# Side-chain swaps in a minibinder for ribosomal protein uL10

A phenylalanine juts from a helix of the target, surrounded by leucines and methionines, with charged residues farther out. The target is large ribosomal subunit protein uL10 from the Parcubacteria group, and facing it is a 70-residue minibinder with three helices. Every structure and change in binding described here is computed by a model rather than measured.

Target sequence: MPKTKTQKQNILLQIADNLKRQKSLLFVDYKGIGVKDLSQLRKQLKAAGAKFEVAKKTLLKKAFAEQGLKTDFKEMKGQIAVVYSFDDPMAGVKTAHTFAKGREDMKMLGGYMENRLLNEDEVKELALLPSREQLLGMFVATLAAPMQSFARVLQGNIKGLVVALSAIKK

Starting binder: SSPFAGMSDEEIGRGVLDLLKILVERLKAAESEEERRFLKRQKLFGIVAIALYAEGEIREEARRVLAEYD

Here is the predicted structure of the unmutated complex.
Amino acid sequence: MPKTKTQKQNILLQIADNLKRQKSLLFVDYKGIGVKDLSQLRKQLKAAGAKFEVAKKTLLKKAFAEQGLKTDFKEMKGQIAVVYSFDDPMAGVKTAHTFAKGREDMKMLGGYMENRLLNEDEVKELALLPSREQLLGMFVATLAAPMQSFARVLQGNIKGLVVALSAIKK
Amino acid sequence: SSPFAGMSDEEIGRGVLDLLKILVERLKAAESEEERRFLKRQKLFGIVAIALYAEGEIREEARRVLAEYD
């Protein structure tokens, strides 16, 4: 029943490898999800290029610290799993959101992307984004309020984004 | 089809980086809570845009720019 020292070491190595390969992390509480439903979630995540990994908070905390990644697992309650997205950074969040829709037994607790922690509200918002184009449009909206007329706004790289978005208006 | 079909991921990533620099300057200068809330939400979208489109030196510079406001 308790894991041996060797088994714990292997789990730590697996977590460390996944942490090096990931493009994003999602933390979920899966308490109360039945074995059959959990197996289906694992299949859906795998098909999306993601991986669901259950581990005790003490092992997760140790593995994250060894990679220099800080997170406060103390605030995460319930049975914790990590969803790693390896190719598409949105795959885990979108798949988990779709699976959790209409359920009371699974909660998205937060995430990690580009060396930054994301809170519960932030991951929920990301899960609702329909397309990469909508994401870029929402990001470019930074310029709209307040719209600035100085030359810096229309310099090089931003100009391309603005022109592309203007072409789809109307 | 994508409205960005005429742009490479590298071109999009460079634009994302430049917009992120503007965003961080706006966050530092924000005087109202409403403006700060709007810009912090925009930062979330910027983080995801970096993850989707930025690689190499562009991505590392974007991470450094984000760190200026933490």
């Amino acid at each position: 029943m308790p894991k041996t020292k060797t088994q714990k070491q292997n789990i730590l190595l697996q977590i460390a490898d996944n942490l090096k390969r990931q493009k994003s992390l999602l933390f979920v509480d899966y308490k109360g999800i039945g074995v059959k439903d959990l197996s289906q979630l694992r299949k859906q995540l795998k098909a999306a290029g993601a991986k669901f990994e259950v581990a005790k908070k003490t092992l997760l905390k140790k593995a994250f610290a060894e990679q220099g990644l800080k997170t406060d697992f103390k605030e995460m309650k319930g049975q914790i799993a990590v969803v790693y997205s390896f190719d598409d950074p949105m795959a885990g969040v979108k798949t988990a959101h779709t699976f959790a829709k209409g359920r009371e037994d699974m909660k998205m607790l937060g995430g990690y992307m580009e060396n930054r922690l994301l809170n519960e509200d932030e991951v929920k918002e990301l899960a609702l984004l329909p397309s990469r184009e909508q994401l870029l449009g929402m990001f470019v909206a930074t310029l709209a309020a307040p719209m600035q007329s100085f030359a810096r706004v229309l310099q090089g790289n931003i100009k391309g984004l603005v022109v592309a978005l203007s072409a789809i208006k109307k | 089809s994508s409205p960005f079909a005429g742009m490479s991921d590298e071109e999009i990533g460079r634009g994302v980086l430049d917009l992120l620099k503007i965003l961080v300057e706006r966050l530092k200068a924000a005087e109202s809570e409403e403006e700060r809330r709007f810009l912090k939400r925009q930062k979330l979208f910027g983080i995801v845009a970096i993850a989707l489109y930025a690689e190499g030196e562009i991505r590392e510079e974007a991470r450094r720019v984000l760190a200026e406001y933490d």

Each step makes one swap in the current lead, the best binder so far.

Step 1. What happens when binder Leu52, in the second helix, changes to Phe? Result: The swap is predicted to boost binding. The leucine rests against the target's Pro89 and Arg132, and the phenylalanine keeps both while reaching Asp88 and Met90. The broader ring probably covers this loop more fully, although binder Gln42 loses a hydrogen bond to target Thr142. The Phe52 design becomes the current lead.

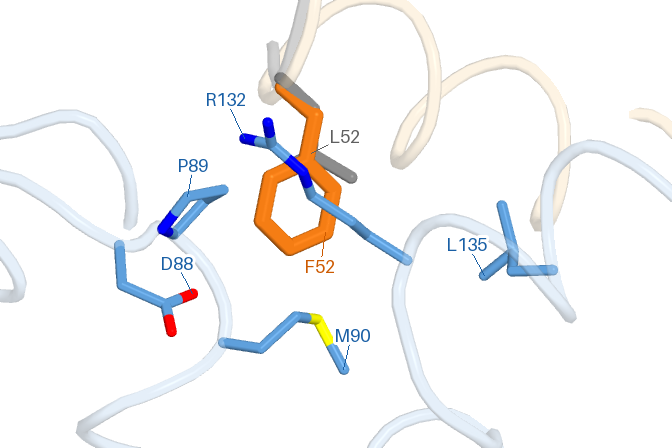
Leu52 to Phe, with the old side chain in gray, the new one in orange, and target Asp88, Pro89, Met90 and Arg132 in blue. Only one of the repeated predictions is pictured each time, with dashes for its possible hydrogen bonds; the text counts only contacts that most of the models share.

Step 2. How does Tyr69 to Leu, in the binder's tail, fare? Result: The modelled interface holds steady. The tyrosine only grazes target Arg116, and the leucine finds no lasting partner. A few contacts change elsewhere, but this position seems too peripheral to matter much. The current lead keeps Tyr69.

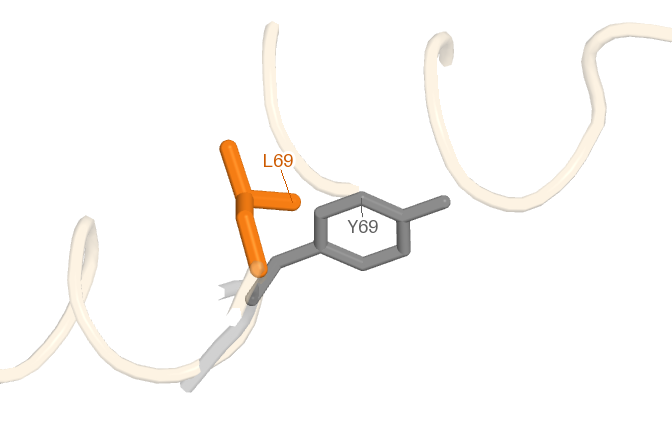
Tyr69 to Leu, with no target residue near enough to be drawn.

Step 3. What comes of Ile50 to Arg in the binder's second helix? Result: The modelled interface deteriorates sharply. The isoleucine lies against target Glu114, and the arginine forms a salt bridge with it instead, while binder Phe4, Ile12 and Arg59 each lose some packing. Glu114 already pairs with binder Arg59 and Arg63, so another positive charge may crowd the area while removing useful nonpolar bulk. Ile50 stays.

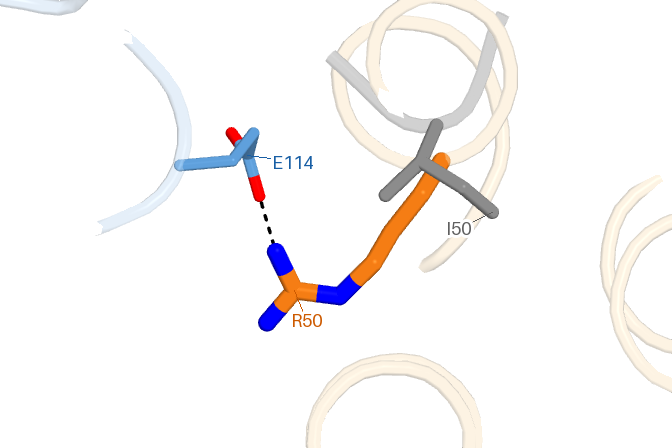
Ile50 to Arg beside target Glu114.

Step 4. Does Ile47 to Leu, a turn earlier on that helix, make a difference? Result: It is predicted to be harmless, with no clear gain. Both side chains touch target Met113 and Glu114, but the leucine trades Arg116 for Leu118, and binder Leu66 also slips off Arg116. These equally sized hydrophobic residues appear to serve about equally well, and Ile47 is retained.

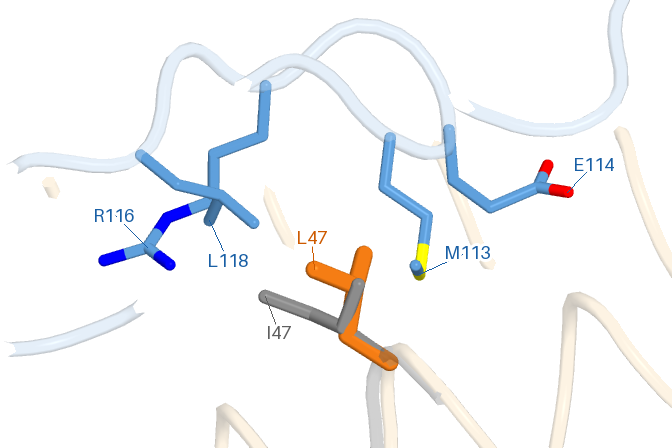
Ile47 to Leu with target Met113, Glu114, Arg116 and Leu118.

Step 5. What about Leu39 to Met, earlier still in the binder's second helix? Result: This is predicted to diminish binding. Either residue merely brushes target Leu143, so the local contacts do not explain the outcome. The cost may be indirect, since binder Pro3 loses target Ile168 and binder Phe4 loses Gly137 and Ala164. The swap is dropped.

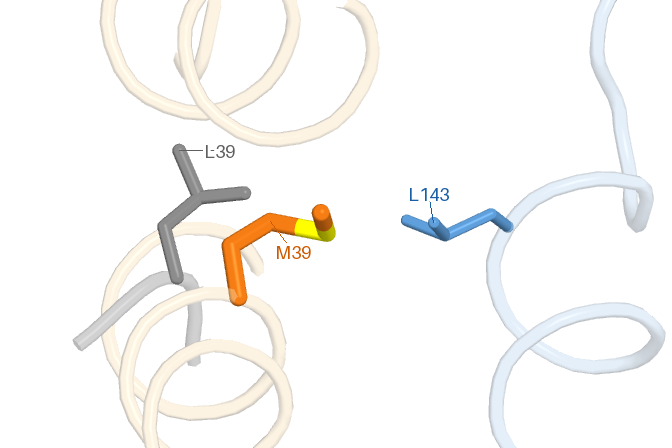
Leu39 to Met near target Leu143.

Step 6. How does the binder respond to Phe52 to Arg? Result: The swap is predicted to be very harmful. The arginine still touches target Pro89 and Arg132 and makes a salt bridge with Asp88, but it gives up Met90. The binder also shifts, losing contacts near its N-terminus. A nonpolar ring likely suits the proline and methionine better than a charged group does, so Phe52 remains.

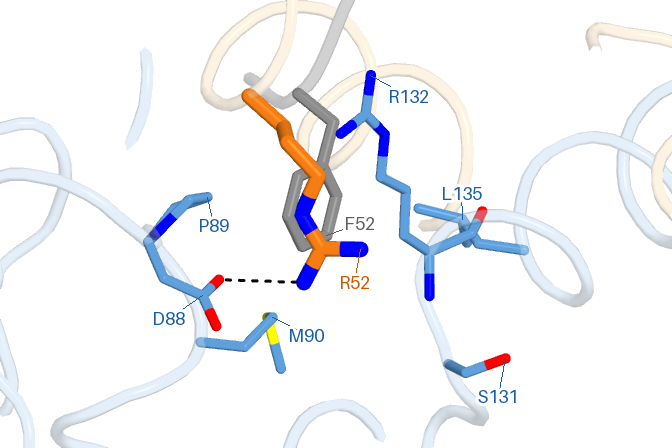
Phe52 to Arg among target Asp88, Pro89, Met90 and Arg132.

Step 7. What does Lys43 to Trp do in the binder's second helix? Result: The modelled interface deteriorates. The lysine sits close to target Arg116, positive beside positive. Tryptophan removes that pairing but hardly reaches the arginine, and binder Arg14 and Asp18 lose their packing against target Asn157. A bulky ring with little to rest on may be a poor trade for a flexible, water-friendly side chain. Lys43 is kept.

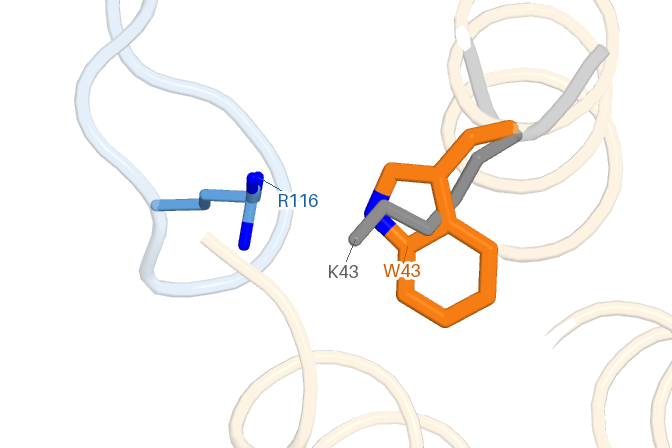
Lys43 to Trp next to target Arg116.

Step 8. What follows from Ala49 to Arg, also in the binder's second helix? Result: Predicted binding diminishes greatly. The alanine makes only glancing contact with target Leu135. The arginine presses against Leu135 and Phe139 and hydrogen bonds to the Leu135 backbone, but the binder moves and its Pro3 and Phe4 lose contacts. Placing a charge among these oily residues probably costs more than the hydrogen bond repays. The current lead is unchanged.

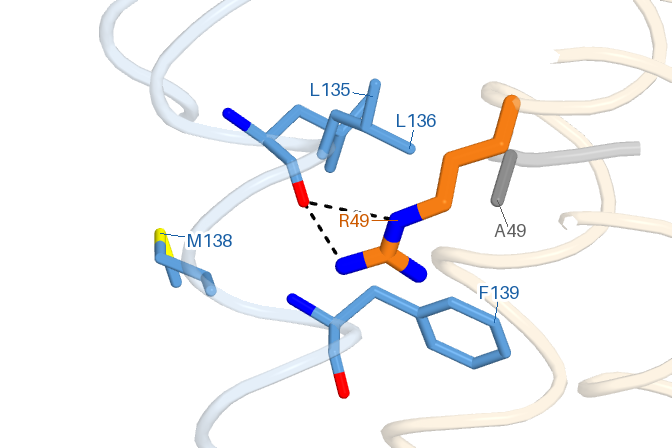
Ala49 to Arg with target Leu135, Leu136, Met138 and Phe139.

Step 9. What is the effect of Arg59 to Glu, a charge reversal in the binder's third helix? Result: The modelled interface improves. Both residues lie against target Glu114, but a salt bridge gives way to neighboring negative charges, so the contacts do not account for the gain. One possibility is that glutamate sits more comfortably a turn away from the binder's own Arg63. Glu59 joins Phe52 in the current lead.

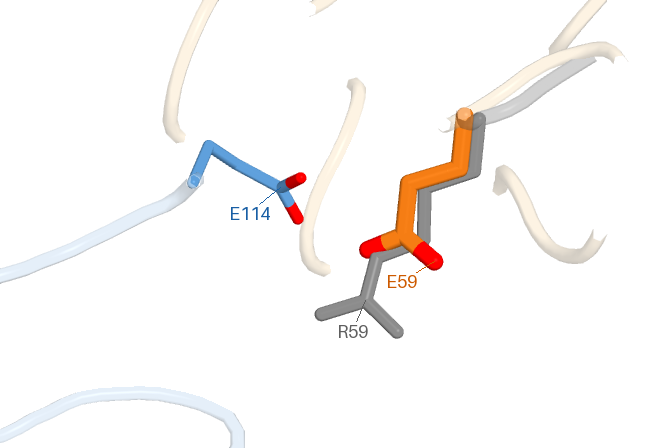
Arg59 to Glu beside target Glu114.

Step 10. How does Arg63 to His, on the same binder helix, turn out? Result: Predicted binding is about the same. The histidine preserves contact with target Glu114 and Asn115, replacing the salt bridge with hydrogen bonds to the side chain and backbone of Glu114. One kind of polar attachment seems able to stand in for another here. Arg63 stays.

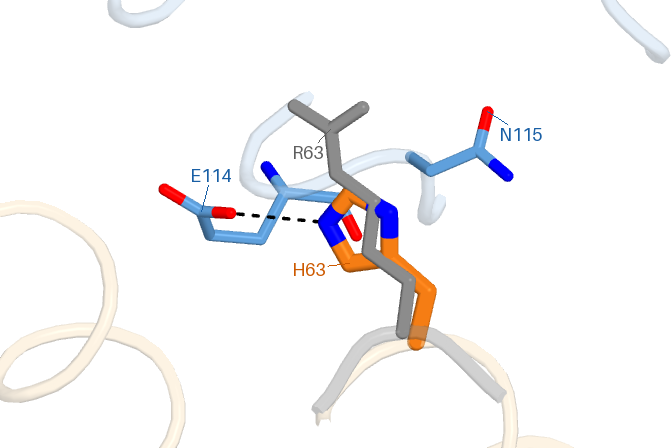
Arg63 to His with target Glu114 and Asn115.

Step 11. Does Gln42 to Glu in the binder's second helix change anything? Result: The swap is predicted to be harmless. Glutamine and glutamate have nearly the same shape, and each leans on target Thr142. That contact appears indifferent to the added charge, and the current lead keeps Gln42.

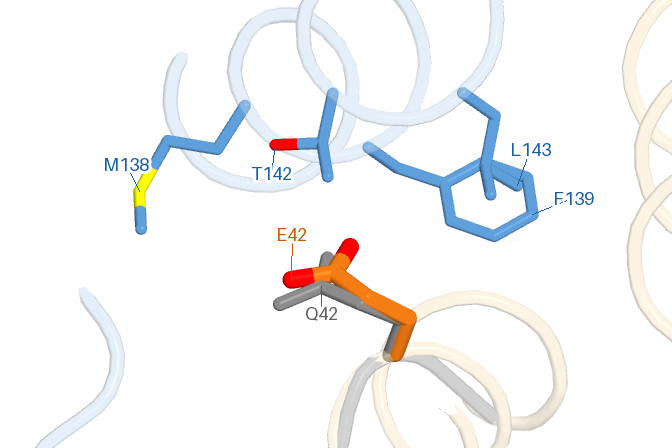
Gln42 to Glu near target Met138, Phe139, Thr142 and Leu143.

Step 12. What happens with binder Glu59 to Tyr? Result: It is predicted to diminish binding substantially. The tyrosine stays against target Glu114 and offers a hydrogen bond in place of a like charge. However, binder Arg63 loses its salt bridge to Glu114 and its contact with target Asn115, and binder Ile50 parts from Glu114. The large ring may be displacing its neighbors. Glu59 is retained.

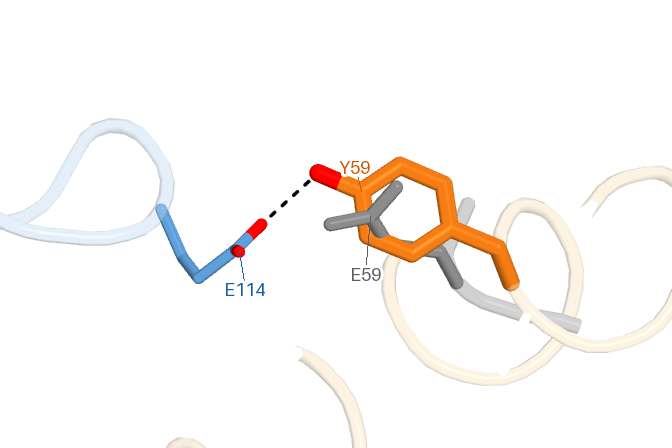
Glu59 to Tyr beside target Glu114.

Step 13. And Leu66 to Met, late in the binder's third helix? Result: The modelled interface neither improves nor deteriorates. Both side chains rest on target Arg116, though a backbone hydrogen bond to it disappears with methionine. Either hydrophobic chain can probably lie along the arginine's carbon stem. The swap is not carried forward.

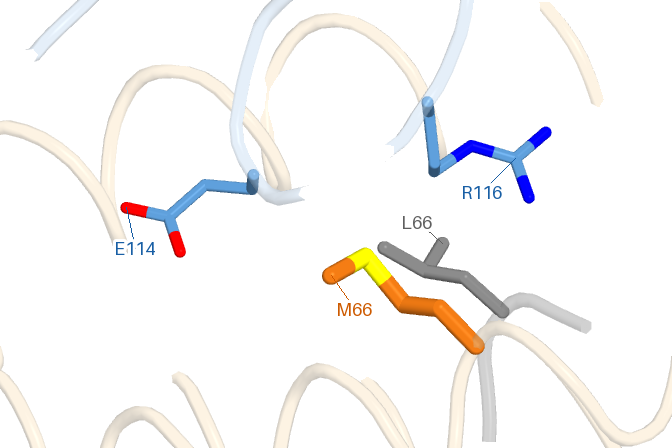
Leu66 to Met with target Glu114 and Arg116.

Step 14. What does Ile47 to Arg do in the binder's second helix? Result: The predicted effect is neutral. Like isoleucine, the arginine contacts target Met113, Glu114 and Arg116. It adds hydrogen bonds to the backbone of the first two, while bringing its charge close to Arg116. The binder shifts, gaining hydrophobic contacts through its helices and losing others near its N-terminus, and these changes may cancel out. Ile47 remains.

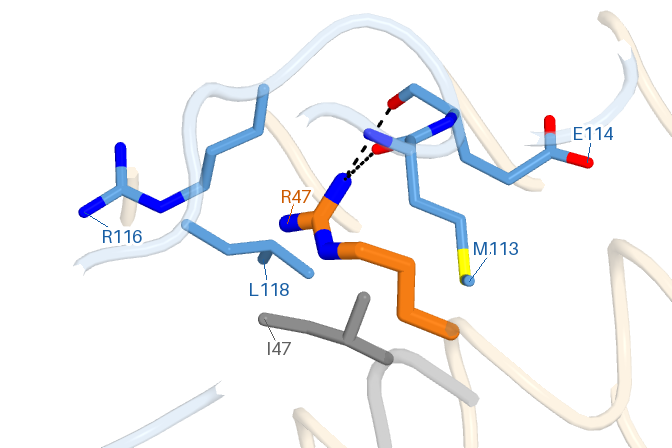
Ile47 to Arg among target Met113, Glu114, Arg116 and Leu118.

Step 15. How does Leu23 to Val fare in the binder's first helix? Result: Predicted binding scarcely moves. The leucine sits against target Leu143, whereas the shorter valine only skims Phe139 and Thr142. Binder Val16, Leu19 and Phe38 pick up contacts nearby, which may compensate. The current lead keeps Leu23.

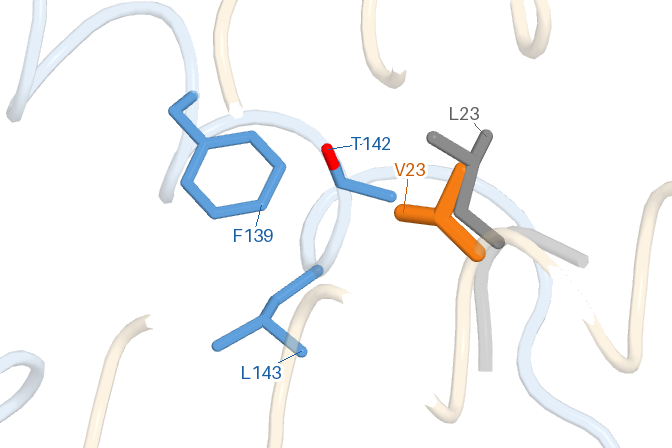
Leu23 to Val near target Phe139, Thr142 and Leu143.

Step 16. What comes of Ala49 to Leu in the binder's second helix? Result: The swap is predicted to boost binding greatly. Where alanine hardly reaches target Leu135, leucine nestles against Leu135, Leu136 and Phe139. Binder Phe45 exchanges target Met138 for Leu135, and binder Ile22 and Glu25 let go of target Arg152. Leucine probably fills spare hydrophobic space without the charge that arginine brings to the same spot. Leu49 enters the current lead.

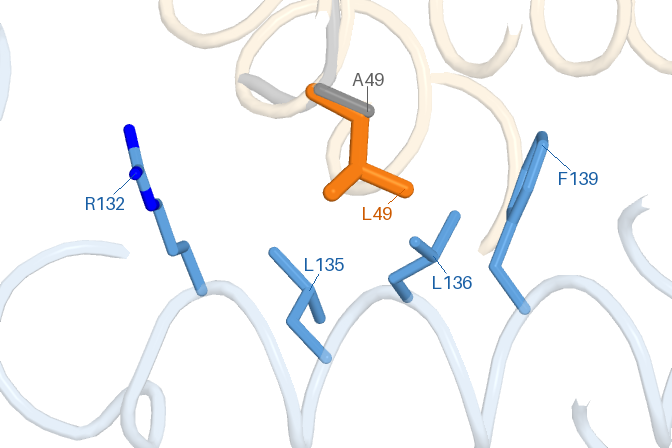
Ala49 to Leu with target Arg132, Leu135, Leu136 and Phe139.

The best design overall combines Leu52 to Phe, Arg59 to Glu and Ala49 to Leu. It is predicted to bind far better than the starting binder, and its interface is modelled with confidence.

Final binder: SSPFAGMSDEEIGRGVLDLLKILVERLKAAESEEERRFLKRQKLFGIVLIAFYAEGEIEEEARRVLAEYD

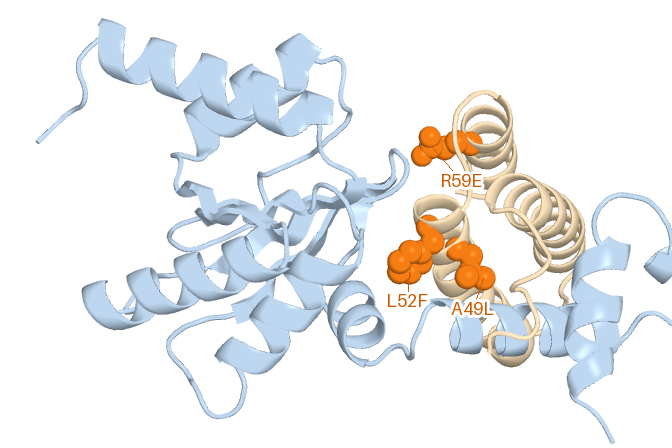
The whole final complex, with the target in pale blue, the binder in pale orange, and the changed side chains Leu49, Phe52 and Glu59 as orange spheres.

So what does this target want from a binder? The predictions favor a hydrophobic second helix, with a leucine at binder position 49 against target Leu135, Leu136 and Phe139, and an aromatic ring at 52 against Pro89, Met90 and Arg132. Binder Leu44, Phe45 and Val48 extend that surface, as do Phe4, Leu19 and Leu20 elsewhere, though no swap tests them.

Around target Glu114, the predictions favor isoleucine at binder position 50, glutamate at 59, and a hydrogen bond donor such as arginine or histidine at 63. Binder positions 23, 42, 47, 66 and 69 tolerate the swaps tried, while Leu39 is preferred to methionine and Lys43 to tryptophan. The changes most worth avoiding are tyrosine at 59 and arginine at 49, 50 or 52: each gains a hydrogen bond or salt bridge, yet each is predicted to diminish binding sharply.